Side-chain edits to an antibody Fv against a Lachnospiraceae HTH-like domain-containing protein

The site on this HTH-like domain-containing protein from Lachnospiraceae is a largely helical surface where acidic and basic side chains lie among exposed hydrophobic ones. A binder has to cover the nonpolar groups while leaving each nearby charge either paired or in water.

The target sequence is: MEEVFAELHNAYTNLAEGQKSCMICLVSIRNARQIIDSGINLRELLEYSQVPLHYRKEVSLGLNLSKYVKEK

The starting Fv is: VH: QVQLQESGPGLVKPSETLSLTCTVSGFFIDRSTFSWIRQPPGKGLEWIGYIYYDGNTYFHSPLKSRVTISVDTSKNQFSLKLSSVTAADTAVYYCAKLFRAYEEKGPPVLAFAYWGQGTLVTVSS VL: DIQMTQSPSSLSASVGDRVTITCRASENIGIYLAWYQQKQGKAPKLLLYAVDELYDGVPSRFSGSGSGTDYTLTISSLQPEDFATYFCQHNDDNTATFGQGTKLEIK

All structures and outcomes here are computed, and none is measured in a laboratory. Numbering is sequential along each chain. Binder residues are marked VH or VL, and unmarked numbered residues belong to the target.

The first mutant combines VH Arg31 to Leu, VH Tyr102 to Ile and VL Tyr55 to Ile. The arginine pairs with Glu2 and contacts Phe5 and Tyr48, the VH tyrosine lies against Glu47 and Gln50, and the VL tyrosine meets Arg43. Placed in the starting design, these edits shift predicted binding unfavorably. No reliable pose emerges, but aliphatic replacements would give up a salt bridge and two aromatic surfaces.

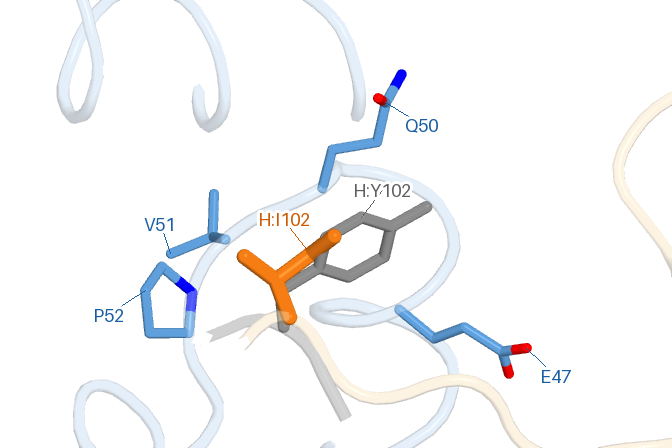
VH Tyr102 to Ile near Glu47 and Gln50, with the old side chain gray, the new one orange and target residues blue. Dashes in these pictures mark polar contacts in a single prediction; the text counts only contacts that most of the models share.

The next mutant changes VH Gly26 to Tyr, where the glycine grazes Glu44, and VH Tyr102 to Arg, in CDR-H3 against Glu47 and Gln50. If the binder takes these on, its engagement will likely be severely impaired. The complex cannot be modelled with confidence, so lost glycine flexibility and lost ring packing both remain possible causes.

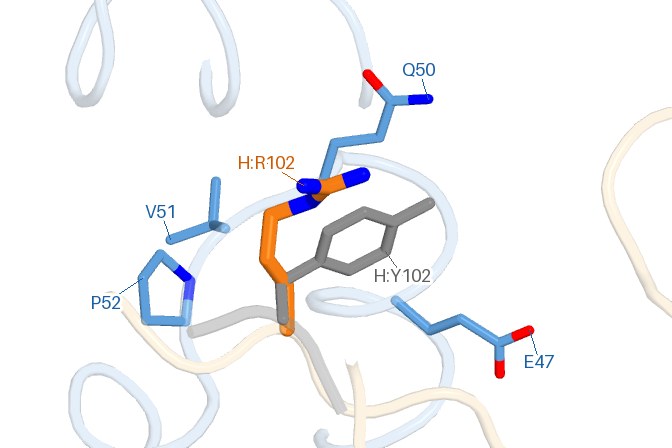
VH Tyr102 to Arg, with Glu47, Gln50, Val51 and Pro52.

VL Ile31 to Lys alters a CDR-L1 residue with no stable target contact, and VL Tyr49 to Phe a framework residue that brushes Leu53. Assessed against the target, this mutant shows a gain in predicted affinity and becomes the current lead. The lysine stays off the target, while the phenylalanine settles against Leu53. VH Tyr102 gains a backbone hydrogen bond with Leu53, and VH Glu104 now rests on Pro52 and His54. Removing the hydroxyl plausibly suits the nonpolar leucine, although neither edit is tested alone.

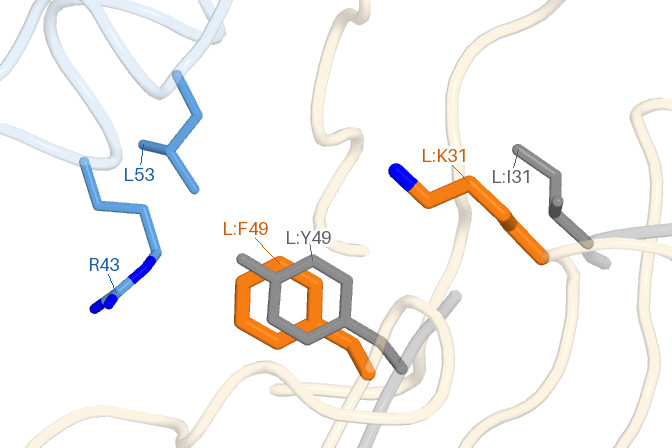
VL Tyr49 to Phe and VL Ile31 to Lys, with Arg43 and Leu53.

Another mutant carries VH Leu98 to Met, VH Tyr102 to Glu and VL Asp56 to Leu. The leucine skims Glu47, the tyrosine contacts Glu47, Gln50 and Leu53, and the aspartate pairs with Arg43 and Arg56. The combination merits attention because it greatly impairs predicted binding. Its pose is uncertain, but placing an acid near Glu47 and removing one from the arginines are both likely costs.

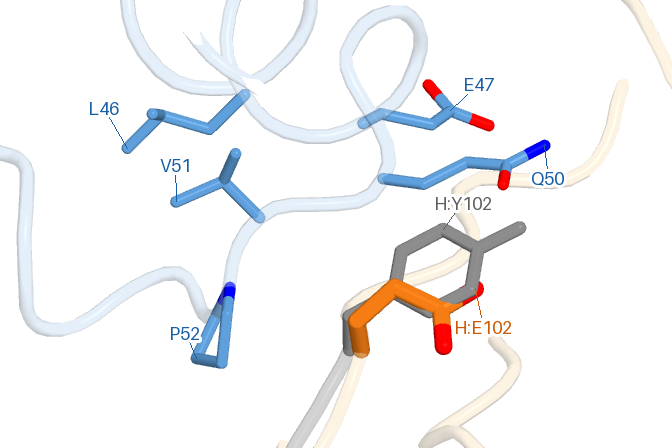
VH Tyr102 to Glu beside Leu46, Glu47 and Gln50.

VH Arg31 to Met replaces the partner of Glu2, and VL Phe49 to Trp enlarges the ring on Leu53. Should both edits be made, recognition is expected to deteriorate. Methionine still covers Phe5 and Tyr48 but loses the salt bridge and the hydrogen bond to the Tyr48 backbone. Tryptophan stays on Leu53, while VL Asp56 loses its packing against Arg43. Either the missing polar bonds or the added bulk could be responsible.

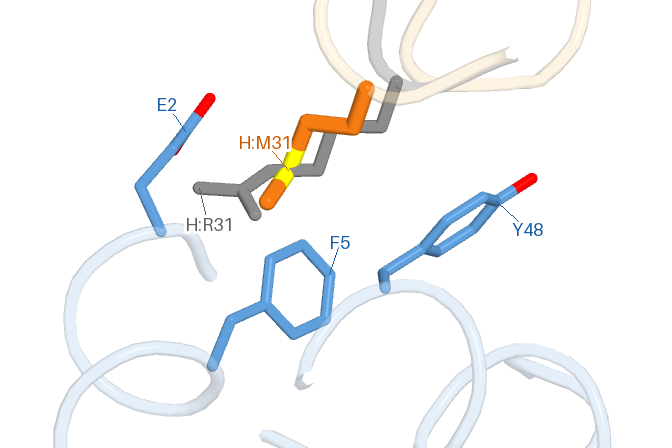
VH Arg31 to Met among Glu2, Phe5 and Tyr48.

VH Ser32 to Ile, at the edge of Tyr48, comes with VL Asp56 to Glu, which lengthens the acid bridging Arg43 and Arg56. Placed in the current lead, the pair leaves predicted binding about where it was and is not kept. Isoleucine still only grazes Tyr48, glutamate pairs with Arg43 alone, and VH Tyr114 loses a hydrogen bond to Glu44. Both edits may be tolerated, or their effects may cancel.

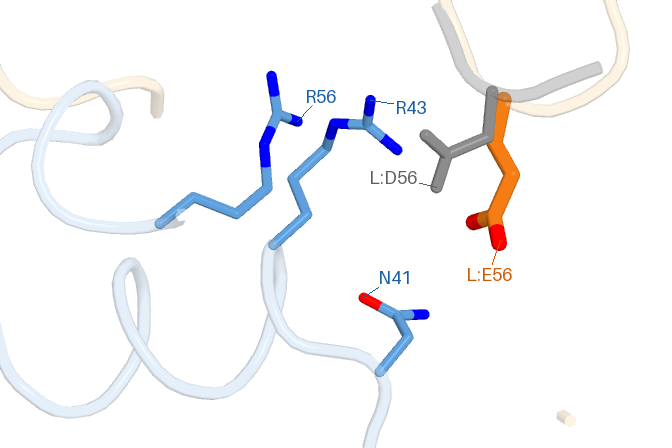
VL Asp56 to Glu, with Asn41, Arg43 and Arg56.

VH Tyr58 to Asn affects a CDR-H2 residue without steady target contact, and VH Leu98 to Asn one that hardly reaches Glu47. With these edits, engagement will likely be much weaker. No dependable pose results, and the old contacts do not explain the loss. The original side chains may support the antibody's own loops.

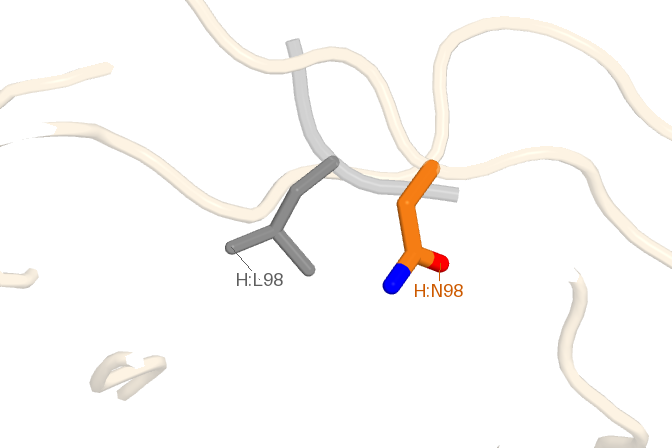
VH Leu98 to Asn, with no target residue close enough to draw.

VH Leu98 to Phe adds a ring at the margin of Glu47, while VH Tyr102 to Leu removes the ring on Glu47 and Gln50. This mutant registers a large loss in computed affinity. The new leucine keeps the backbone bond to Leu53 but lies on Gln50 and Val51, and the phenylalanine remains peripheral. VH Ala101 reaches Leu53, yet VH Phe99 and VL Asp56 lose their packing against Arg43, suggesting that CDR-H3 sits differently.

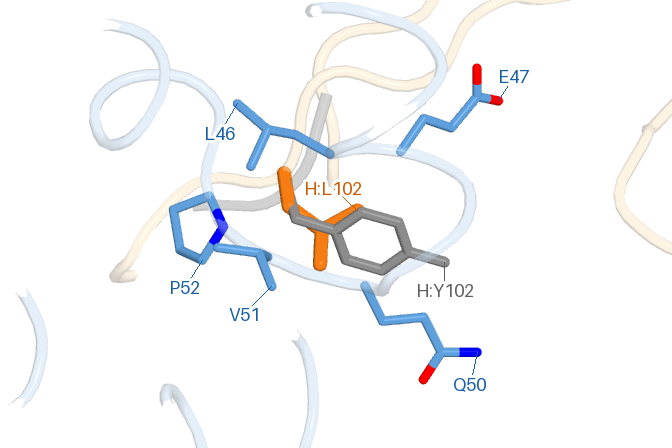
VH Tyr102 to Leu near Glu47, Gln50 and Val51.

VH Phe99 to Val and VL Asp56 to Glu both alter residues on Arg43, and the aspartate also reaches Arg56. The pair merits attention because it improves predicted binding, and both edits are carried forward. Each new side chain contacts Arg43, the glutamate keeping that salt bridge, while VL Glu53 takes over Arg56. VH Lys97 loses its bridge to Glu47, and VH Tyr114 its hydrogen bond to Glu44. Since the same glutamate edit brings no gain in the earlier pairing, the smaller valine may be what lets this charged region fit better.

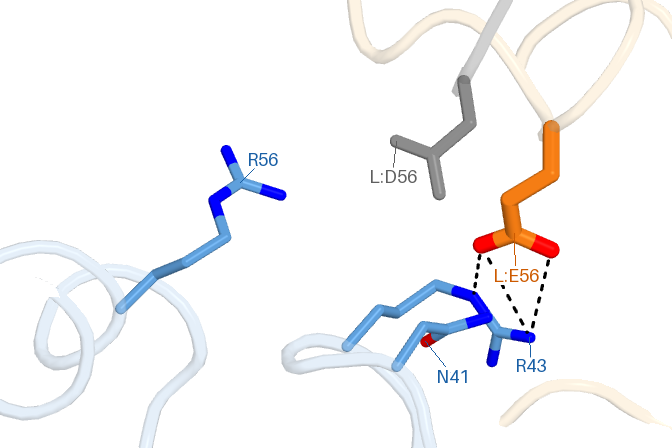
VL Asp56 to Glu beside Arg43, Arg56 and Asn41.

VH Tyr102 to Met changes the residue spanning Glu47, Gln50 and Leu53, and VL Glu53 to Trp the acid that touches Leu53 and pairs with Arg56. Should these be made, recognition is predicted to deteriorate sharply. Methionine contacts Tyr12, Gln50, Val51 and Pro52 without the backbone bond to Leu53, and VH Arg100 loses its packing against Glu47. Tryptophan covers Leu53 and Arg56 but cannot form a salt bridge. The new packing apparently fails to repay the lost polar bonds.

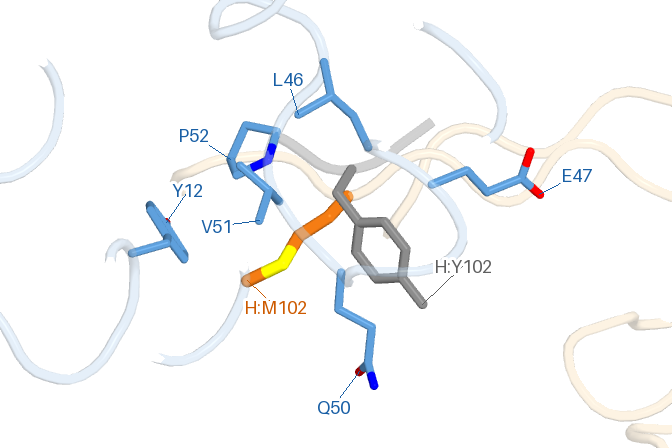
VH Tyr102 to Met, with Tyr12, Glu47, Gln50, Val51 and Pro52.

VH Phe28 to Tyr adds a hydroxyl to the CDR-H1 ring nestled among Met1, Phe5, Ile40 and Tyr48, and VH Tyr102 to Arg again replaces the ring on Glu47 and Gln50. In the current lead, these edits cause a strongly unfavorable shift in predicted binding, with no trustworthy pose. The hydroxyl may suit that nonpolar patch poorly, but the arginine appears in an earlier large loss and could suffice.

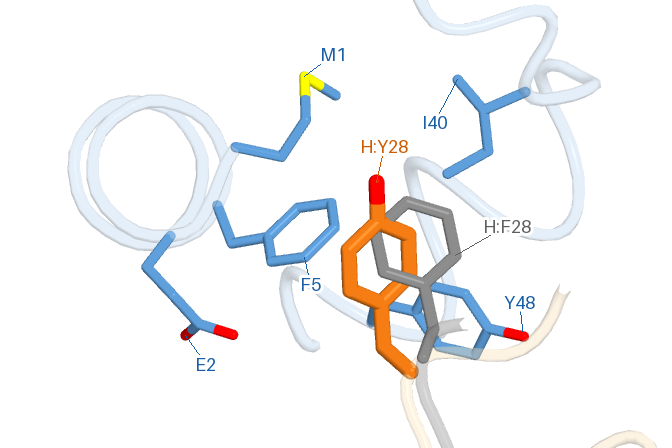
VH Phe28 to Tyr among Met1, Phe5, Ile40 and Tyr48.

VH Leu98 to His, on the fringe of Glu47, accompanies VL Phe49 to Asp, where the ring now contacts both Arg43 and Leu53. If the binder adopts them, engagement will likely be greatly impaired. The binding geometry is unresolved. Both edits remove hydrophobic surface, which an acid near Arg43 apparently cannot offset.

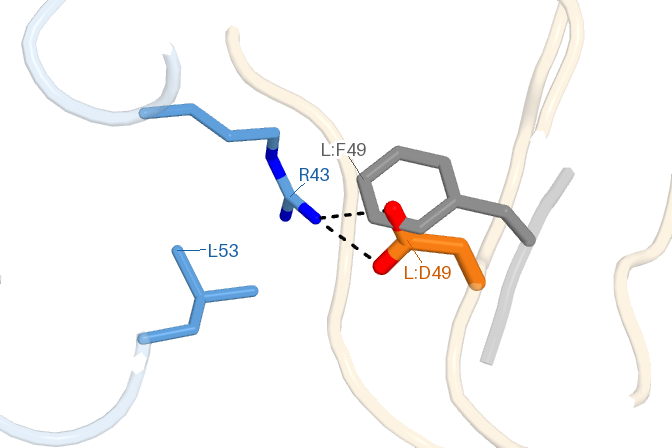
VL Phe49 to Asp, with Arg43 and Leu53.

A further mutant joins VH Ser32 to Ile, VH Tyr114 to Asp and VL Leu33 to Phe. The serine brushes Tyr48, the tyrosine brushes Glu44, and the leucine has no stable target contact. The result is a gain in predicted affinity, and all three enter the current lead. Isoleucine now packs against Tyr48, while the other two make no steady contact. VH Lys97 trades a hydrogen bond to Tyr48 for a salt bridge with Glu44, despite nearing the like-charged Arg43. The added packing may help, but the same isoleucine edit appears in a neutral mutant, so context probably matters.

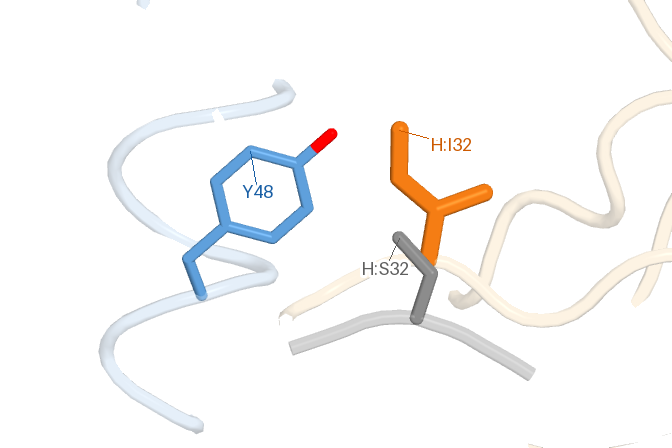
VH Ser32 to Ile beside Tyr48.

VH Phe28 to Ser removes the ring from Met1, Phe5, Ile40 and Tyr48, and VH Tyr102 to Phe takes the hydroxyl off the ring on Glu47 and Gln50. This mutant is notable because it severely impairs modelled binding. Phenylalanine preserves the tyrosine's contacts, whereas serine holds none. VH Ile32 also loses its packing on Tyr48, and VH Lys97 its bridge to Glu44. The uncovered hydrophobic patch is the likelier cause, though a role for the hydroxyl is not excluded.

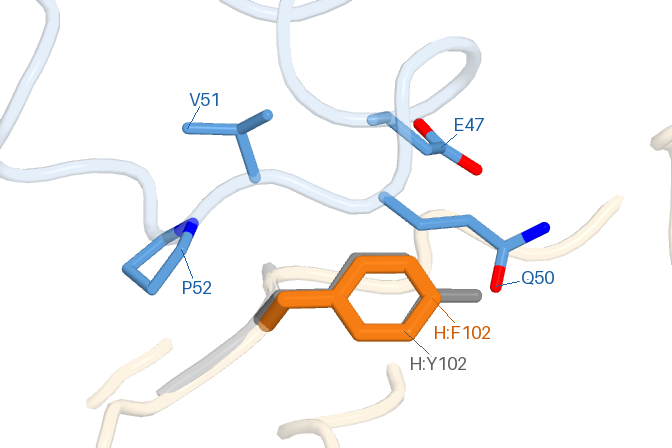
VH Tyr102 to Phe near Glu47 and Gln50.

VL Phe49 to Tyr and VL Glu56 to Asp restore starting residues at the ring on Arg43 and Leu53 and at the acid paired with Arg43. Should both revert, recognition is expected to deteriorate. Their contacts persist, and aspartate adds a hydrogen bond to Asn41, so local contacts do not explain the decline. VH Ile32 loses its packing against Tyr48, perhaps reflecting a small shift of the whole Fv.

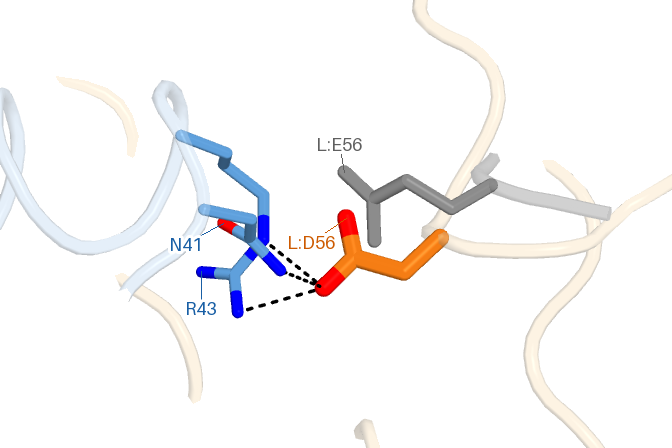
VL Glu56 to Asp, with Asn41 and Arg43.

VH Phe28 to Trp enlarges the ring on the hydrophobic patch, and VH Arg100 to Asn shortens a residue that lies against Glu47 and bonds to it through the backbone. Placed in the current lead, they shift predicted binding sharply for the worse. Both keep their contacts, but VH Ile32 slips from Tyr48, and VH Tyr102 loses its Glu47 packing and its backbone bond to Leu53. Either edit may be displacing its neighbors.

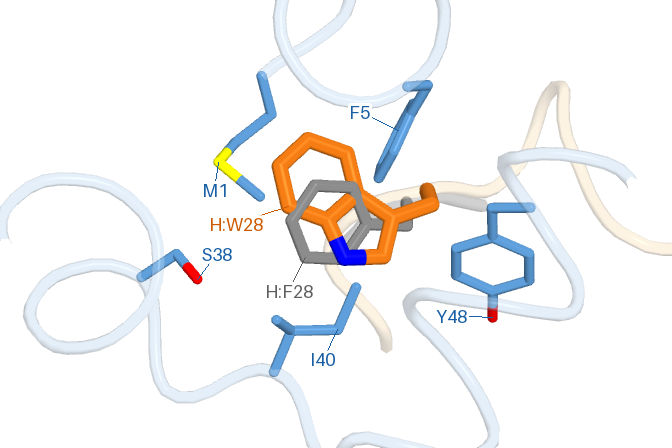
VH Phe28 to Trp among Met1, Phe5, Ser38, Ile40 and Tyr48.

The best design overall carries VH Ile32, VH Val99, VH Asp114, VL Lys31, VL Phe33, VL Phe49 and VL Glu56. Its interface is confidently modelled, and its predicted binding is far better than that of the starting Fv. Its sequence is: VH: QVQLQESGPGLVKPSETLSLTCTVSGFFIDRITFSWIRQPPGKGLEWIGYIYYDGNTYFHSPLKSRVTISVDTSKNQFSLKLSSVTAADTAVYYCAKLVRAYEEKGPPVLAFADWGQGTLVTVSS VL: DIQMTQSPSSLSASVGDRVTITCRASENIGKYFAWYQQKQGKAPKLLLFAVDELYEGVPSRFSGSGSGTDYTLTISSLQPEDFATYFCQHNDDNTATFGQGTKLEIK

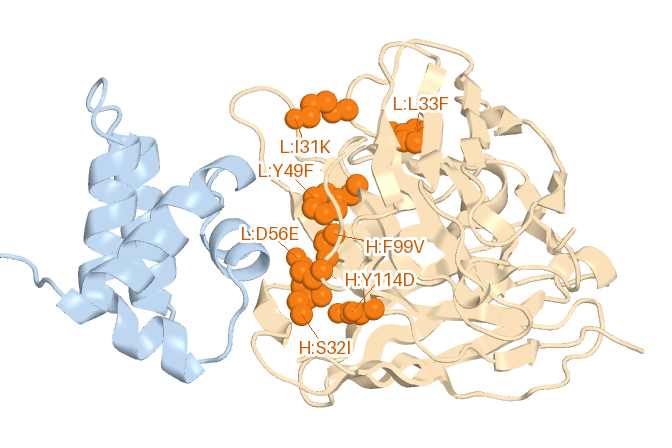
The final complex, with the target pale blue, the binder pale orange and side chains that differ from the start as orange spheres.

The predictions favor covering the Phe5 and Tyr48 patch with VH Phe28 and VH Ile32, while VH Arg31 pairs with Glu2 at its rim. In CDR-H3 they favor a compact VH Val99 on Arg43, VH Arg100 and the aromatic VH Tyr102 along Glu47, and VH Glu104 hydrogen bonding to Tyr12, His54 and Tyr55. The nonpolar ring of VL Phe49 suits Leu53, the acids VL Glu53 and VL Glu56 meet Arg56 and Arg43, and VH Lys97 meets Glu44. They disfavor stripping the charges that face Glu2, Arg43 and Arg56, and every mutant replacing VH Phe28, VH Tyr102 or the scarcely contacting VH Leu98 fares worse. Because all edits come in combinations, these preferences for single positions remain inferences.